Biochemist: What is the starting design, and how does it sit? The target is versican core protein from Spirurina, possibly a single domain, and the binder is a 63-residue minibinder.

Target: MVAVEWAIRENKDAGTAQQGGAHNYYDGAFLCAKLGATPASILNADEQYFVNTLVLASGGKAYWIGMRKVGNSYIWTDGSPVTYMNWRPTQPDGCCPPDVTCVLVNYHDAIGQWEDAGCVTIWRSPLYTVCKKPL

Starting binder: MYEINAILKAGDKEFRLRFRTNVPRSDLSLAAKVAIKGIVRVVKEHGKKPDEIIIRIEEVEEQ

In silico complex, binder last:
């Protein structure tokens, strides 16, 4: 891979917010698509550190990544092999139905640990999305 | 070497960062760490947290 493009975005302007509302996974994926990108795969610890540092520098904390649960397995929506996982202890735990097939990072901390999450759940915290595009 | 291009957006304001680093071609992780340092410095200098950061890191020909 000779080039990579990344985008870190607050999901505030996705057009799905209600009265101080939060933005779901699909809002983030839509923003990535506008850049020709997808929600990011995280393939190793160095990449996790890079992404996490950028989100924190943006004033963000919790963010969506491109991992999805399909059946009993997790995949990257960009088609990358799953070579790295950084689940917070006790995660994934299937909380909280329905549709717990998305992955958030930093919901409880700021060190880049993952939790499974409802894709369309209304989240009250400011959420970001990390986008990745191989060039 | 790598060329790093970044755009940081804070509302209607836009800040751009462009430079090259002489990191070995096979070491994108190191190029990314250099990019992080540059971006963090720009954020501190302008005192505003961006709501969007776009970064391109690409290998370019050495002279």
């Amino acid at each position: 891979m000779v080039a990579v493009e990344w985008a870190i975005r607050e999901n505030k302007d996705a057009g799905t917010a209600q009265q101080g509302g939060a933005h779901n996974y699909y809002d983030g994926a839509f923003l990535c698509a506008k850049l020709g990108a997808t929600p990011a795969s995280i393939l190793n610890a160095d990449e996790q550190y890079f992404v996490n540092t950028l989100v924190l520098a943006s004033g963000g904390k919790a963010y969506w990544i491109g991992m999805r649960k399909v059946g009993n397995s997790y995949i990257w929506t960009d088609g990358s092999p799953v070579t790295y996982m950084n689940w917070r202890p006790t995660q994934p735990d299937g909380c909280c139905p329905p549709d717990v097939t998305c992955v958030l990072v930093n919901y409880h901390d700021a060190i880049g640990q993952w939790e499974d999450a409802g894709c369309v759940t209304i989240w009250r915290s400011p959420l970001y999305t990390v986008c990745k595009k191989p060039l | 070497m790598y060329e790093i291009n970044a755009i940081l957006k804070a509302g209607d304001k836009e800040f751009r960062l462009r430079f090259r680093t002489n990191v070995p071609r096979s070491d994108l992780s190191l190029a990314a760490k250099v990019a992080i340092k540059g971006i963090v410095r720009v954020v501190k200098e302008h005192g505003k947290k961006p709501d969007e950061i776009i970064i391109r890191i690409e290998e370019v020909e050495e002279q």

Structural biologist: Every structure and outcome here is a computed prediction, untested by experiment. The binder's third strand pairs with the target's N-terminal strand, making backbone hydrogen bonds to target V2, V4, W6, I8 and E10. Its first helix lies against target D46, Y49, F50, T53 and L54. Binder E52 and R56 form salt bridges with target R9 and E5, respectively.

Biochemist: What do the binder edits K33R and I55T do?

Structural biologist: Predicted binding is about the same, so the starting design remains the parent. Helix residue 33, which only grazed target D46, now lies along target Y49, F50 and T53, but binder I36 loses those same contacts. On the strand, the smaller threonine keeps target F50 and lets go of L54. Gains and losses may cancel.

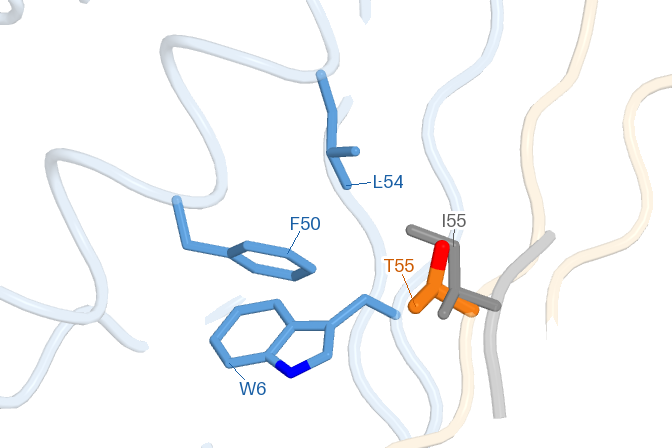
I55T beside target W6, F50 and L54, with the old side chain gray, the new one orange and target residues blue. Only one of the repeated predictions is pictured each time, with dashes for its possible hydrogen bonds; the text goes by what most predictions agree on, which may be fewer bonds.

Biochemist: And I55L with E58K?

Structural biologist: This candidate is a poorer predicted binder. Leucine also keeps target F50 and loses L54, while strand residue 58 touches target A3 with either charge. Threonine lost the same contact without an overall penalty, so the contacts don't explain the drop.

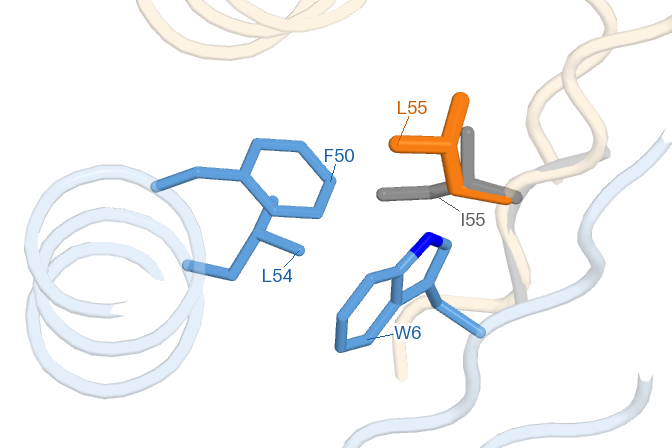
I55L with target W6, F50 and L54.

Biochemist: What about P50L and I53F?

Structural biologist: They make a poorer predicted binder, with no reliable placement on the target. In the parent, the loop proline rests on target S58 and the strand isoleucine on target I8. Losing proline's rigidity or adding a bulky ring could be responsible.

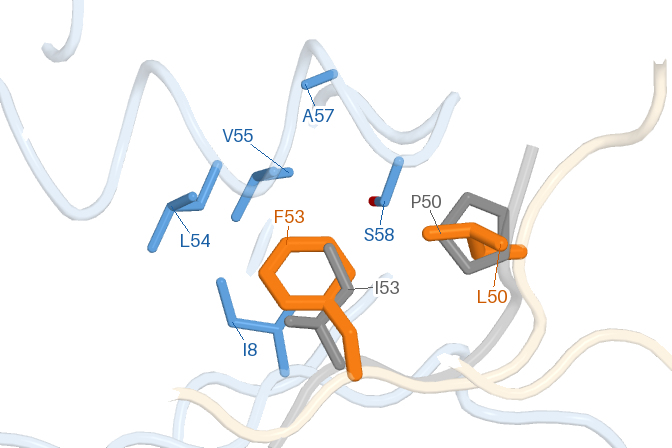
I53F and P50L with target I8, L54, V55, A57 and S58.

Biochemist: How do A32P and R56K fare?

Structural biologist: Predicted binding hardly moves. Proline, though usually awkward in a helix, touches target F50 as alanine did. Lysine stays against target E5 but loses the salt bridge and the contact with target L135, which suggests neither is essential.

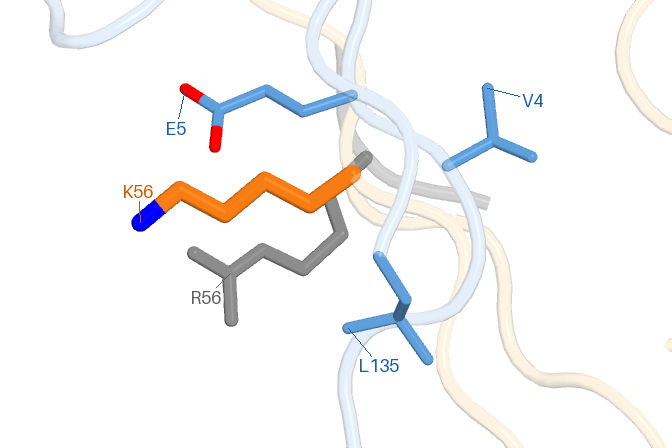
R56K with target V4, E5 and L135.

Biochemist: And S29L with K49I?

Structural biologist: The result is a poorer predicted binder. Helix residue 29 extends from target D46 to E47, putting a hydrophobic group beside two acids, which may suit them less than serine. Loop residue 49 keeps target S58 but loses G59, and the helix loses contacts with target Y49 and L54.

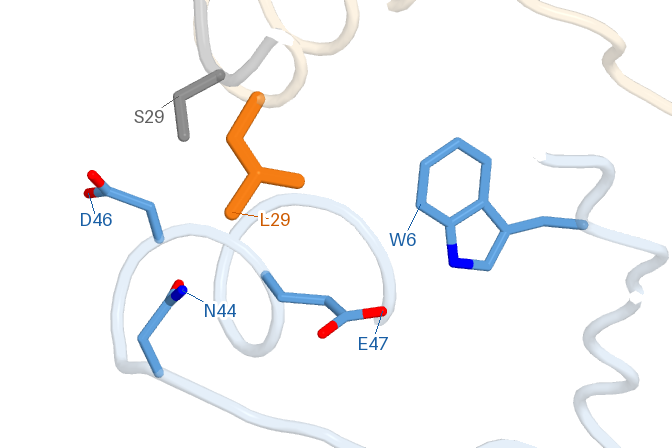
S29L with target W6, N44, D46 and E47.

Biochemist: What happens with E52W and I55V?

Structural biologist: This is a better predicted binder, and it becomes the parent. Tryptophan gives up the salt bridge but still lies against target R9 and reaches L35, plausibly covering more nonpolar surface. Valine, well suited to strands, keeps its backbone bond to target W6 and its contact with F50, losing L54. Binder L28 also settles against target W6, E47 and F50. Neither edit can take sole credit.

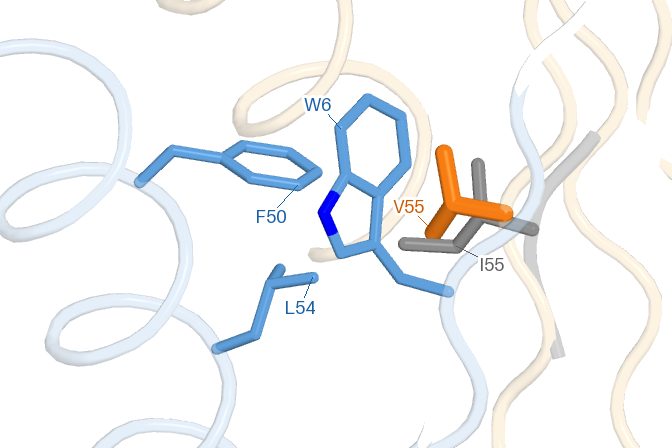
I55V with target W6, F50 and L54.

Biochemist: From there, A31I and I54L?

Structural biologist: That candidate is a much poorer predicted binder. Helix residue 31 touched target F50 as alanine but finds no lasting contact as isoleucine, and binder L28 leaves target W6 and F50. Strand residue 54 touches target E5 and A7 either way. The bulkier residue 31 may disturb the helix, or leucine may support the strand less well.

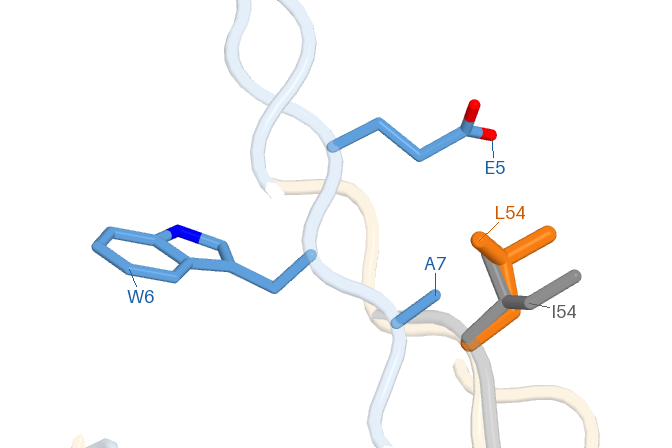
I54L with target E5, W6 and A7.

Biochemist: What about W52Y with E58R?

Structural biologist: It is a poorer predicted binder. The smaller ring keeps target R9 but no longer reaches L35, and binder L28 loses its contacts. Arginine touches target A3 just as glutamate did, though the charge reversal could also matter.

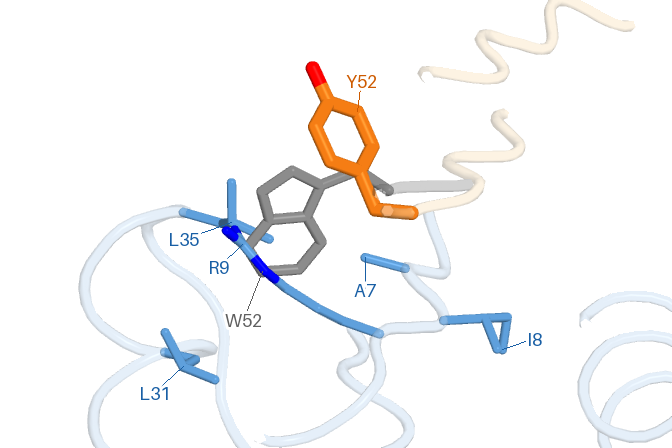
W52Y with target A7, I8, R9, L31 and L35.

Biochemist: And L28I with E59Q?

Structural biologist: Predicted binding is essentially unchanged, although the binder shifts. Residue 28 moves from target W6, E47 and F50 to V2, A3 and V4. Residue 59, previously just brushing the target's N-terminus, makes a backbone bond to target V2. Binder D27 comes close to the like-charged target D46, perhaps offsetting that gain.

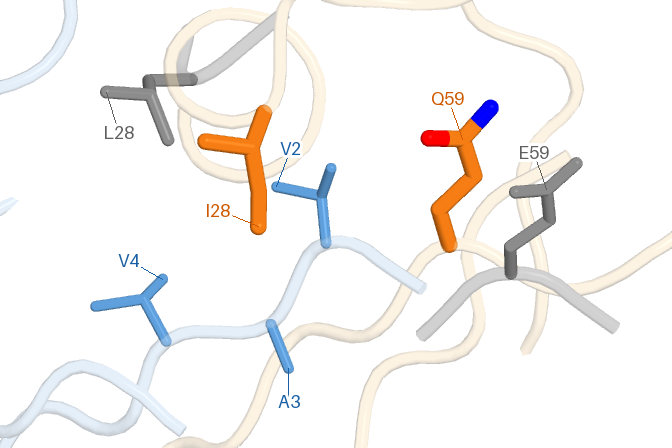
L28I and E59Q with target V2, A3 and V4, the old binder overlaid on the new pose.

Biochemist: What do K49Y and W52E give?

Structural biologist: A comparable predicted binder, so the parent stays. Glutamate regains the salt bridge to target R9 and loses L35, while the loop tyrosine spreads from target S58 onto A57 and G59. Binder L28 loses its contacts, but K33 pairs with target D46. Tryptophan appears replaceable when other contacts compensate.

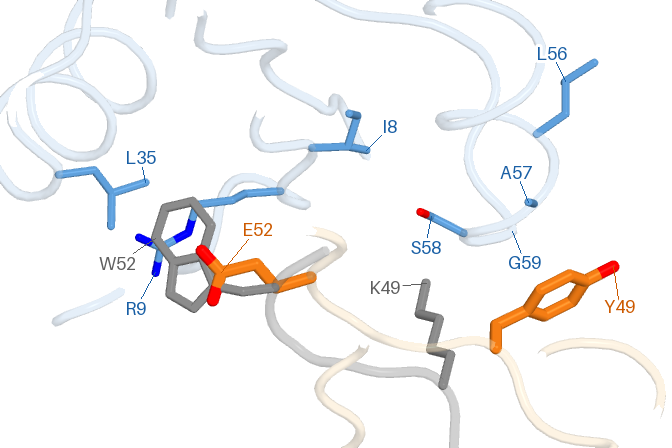
K49Y and W52E with target I8, R9, L35, L56, A57, S58 and G59.

Biochemist: How about W52A and I53Y?

Structural biologist: These yield a far poorer predicted binder. Alanine touches target R9 but offers neither reach to L35 nor a salt bridge. Tyrosine adds target I8 and L54 to the S58 contact, yet the pose shifts and binder L28 disengages. The ring may be too bulky there.

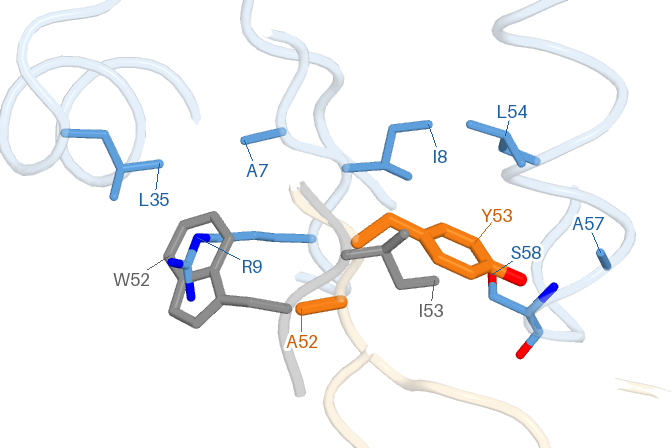
I53Y and W52A with target A7, I8, R9, L35, L54, A57 and S58.

Biochemist: And K49L with E58D?

Structural biologist: This is a much poorer predicted binder, and its position on the target is uncertain. The parent's lysine touches target S58 and its glutamate target A3. Aspartate generally favors strands less, but without a dependable pose the cause stays open.

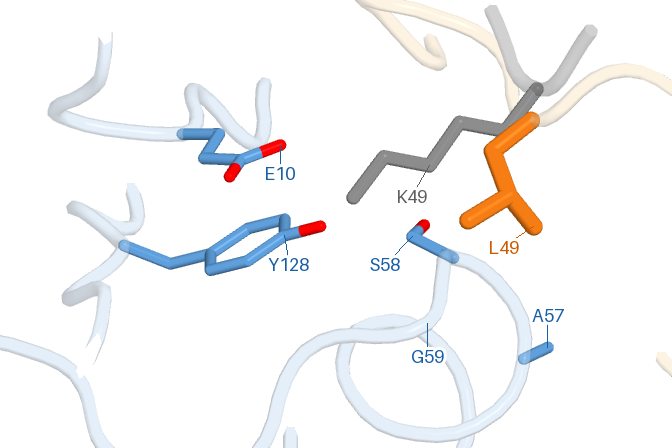
K49L with target E10, A57, S58, G59 and Y128.

Biochemist: What comes of L28K and I54T?

Structural biologist: A poorer predicted binder, in a shifted pose. Lysine leaves target W6, E47 and F50 and touches only V2, while threonine keeps target A7 but loses E5. Binder I57 also loses its backbone bond to target V4. Both positions may prefer hydrophobic side chains.

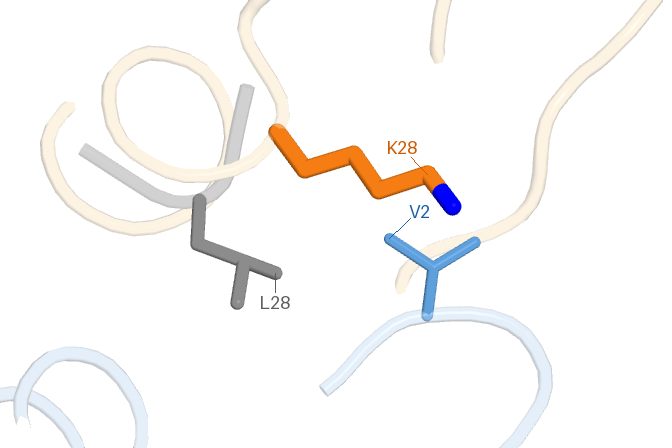
L28K with target V2, the old binder overlaid on the new pose.

Biochemist: And I36V with D51E?

Structural biologist: The pair makes a poorer predicted binder. Helix residue 36 goes from skimming target T53 and A57 to resting on F50, T53 and L54, while strand residue 51 stays marginal near target I8 and R9. Binder L28 loses its contacts, but that has happened without a penalty, so the explanation is unclear.

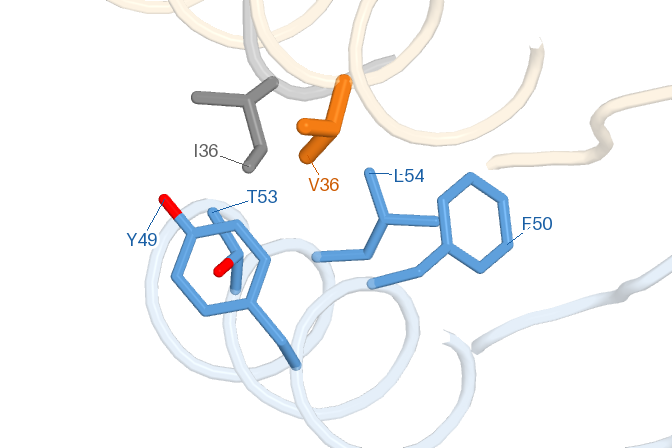
I36V with target Y49, F50, T53 and L54, the old binder overlaid on the new pose.

Biochemist: What about I53M and I57Y?

Structural biologist: Predicted binding stays level with the parent's. Flexible methionine trades target S58 for the hydrophobic I8 and L54, while tyrosine loses the side-chain contact with target W6. Both keep their backbone bonds, which may explain the tolerance.

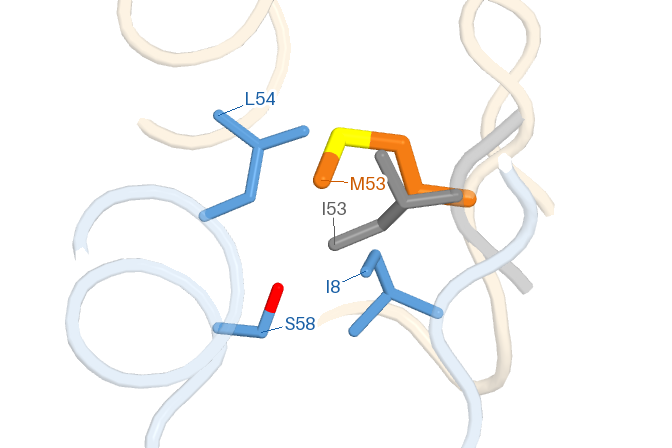
I53M with target I8, L54 and S58.

Biochemist: How do L28W and I53L fare?

Structural biologist: They give a better predicted binder, the new parent. Tryptophan leaves target W6 and F50 to lie against D46 and E47, and binder S29 gains a hydrogen bond to target D46. Leucine keeps the backbone bond to target I8 and swaps S58 for L54, a plausible hydrophobic match. Either edit could be responsible.

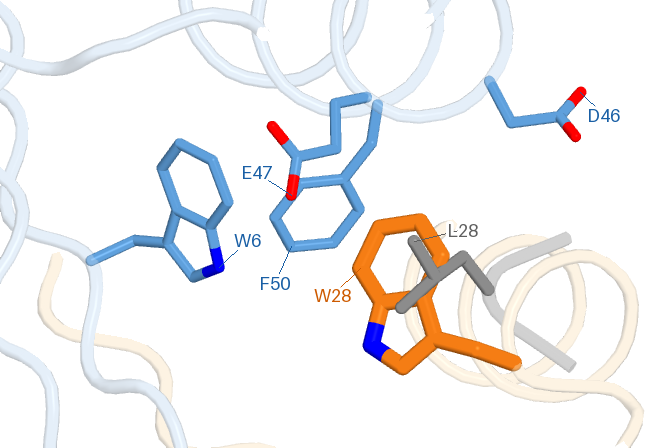
L28W with target W6, D46, E47 and F50, the old binder overlaid on the new pose.

Biochemist: And A32R with R56M?

Structural biologist: This candidate is a better predicted binder, and both edits are kept. Alanine touched only target F50. Arginine also reaches target W6 and E47 and forms a salt bridge with D46, so its long chain and positive tip seem suited to this aromatic and acidic patch. Methionine gives up target E5 but keeps L135. The arginine is the more obvious explanation, though it is never tested alone.

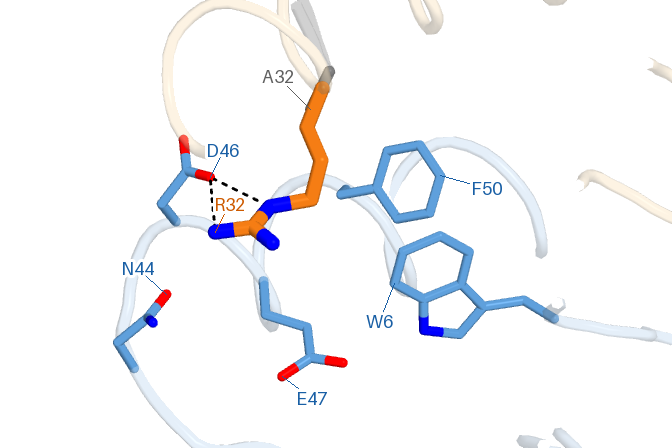
A32R with target W6, N44, D46, E47 and F50.

Biochemist: Which design is best overall?

Structural biologist: That one, carrying L28W, A32R, E52W, I53L, I55V and R56M. It is a far better predicted binder than the start, with a confidently modelled interface.

Final binder: MYEINAILKAGDKEFRLRFRTNVPRSDWSLARKVAIKGIVRVVKEHGKKPDWLIVMIEEVEEQ

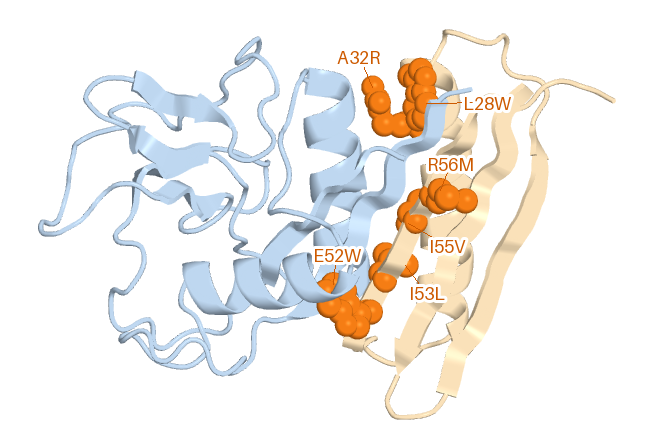
The final complex, with the target pale blue, the binder pale orange and side chains that differ from the start as orange spheres.

Biochemist: So what does this target want from a binder?

Structural biologist: The predictions favor a strand paired along its N-terminal strand, with binder residues 53, 55, 57 and 59 bonding to target I8, W6, V4 and V2. On that binder strand they favor tryptophan at 52, which ends up against target A7, I8, R9, L31, L35 and C131, then leucine at 53, isoleucine at 54 and compact valine at 55. Methionine serves at 56, where the salt bridge looks dispensable.

On the binder's helix, they favor a large hydrophobic residue at 28, whose tryptophan finally rests on target V2, A3 and V4. Serine at 29 and arginine at 32 engage target D46, while isoleucines at 36 and 39 cover target Y49, F50, T53 and L54.

Because the edits come in pairs, the warnings are tentative. In the binder, the predictions lean against aromatic rings at 53, alanine at 52, lysine at 28, leucine at 29, extra bulk at 31, aliphatic replacements at 49, and replacing P50, I54 or E58.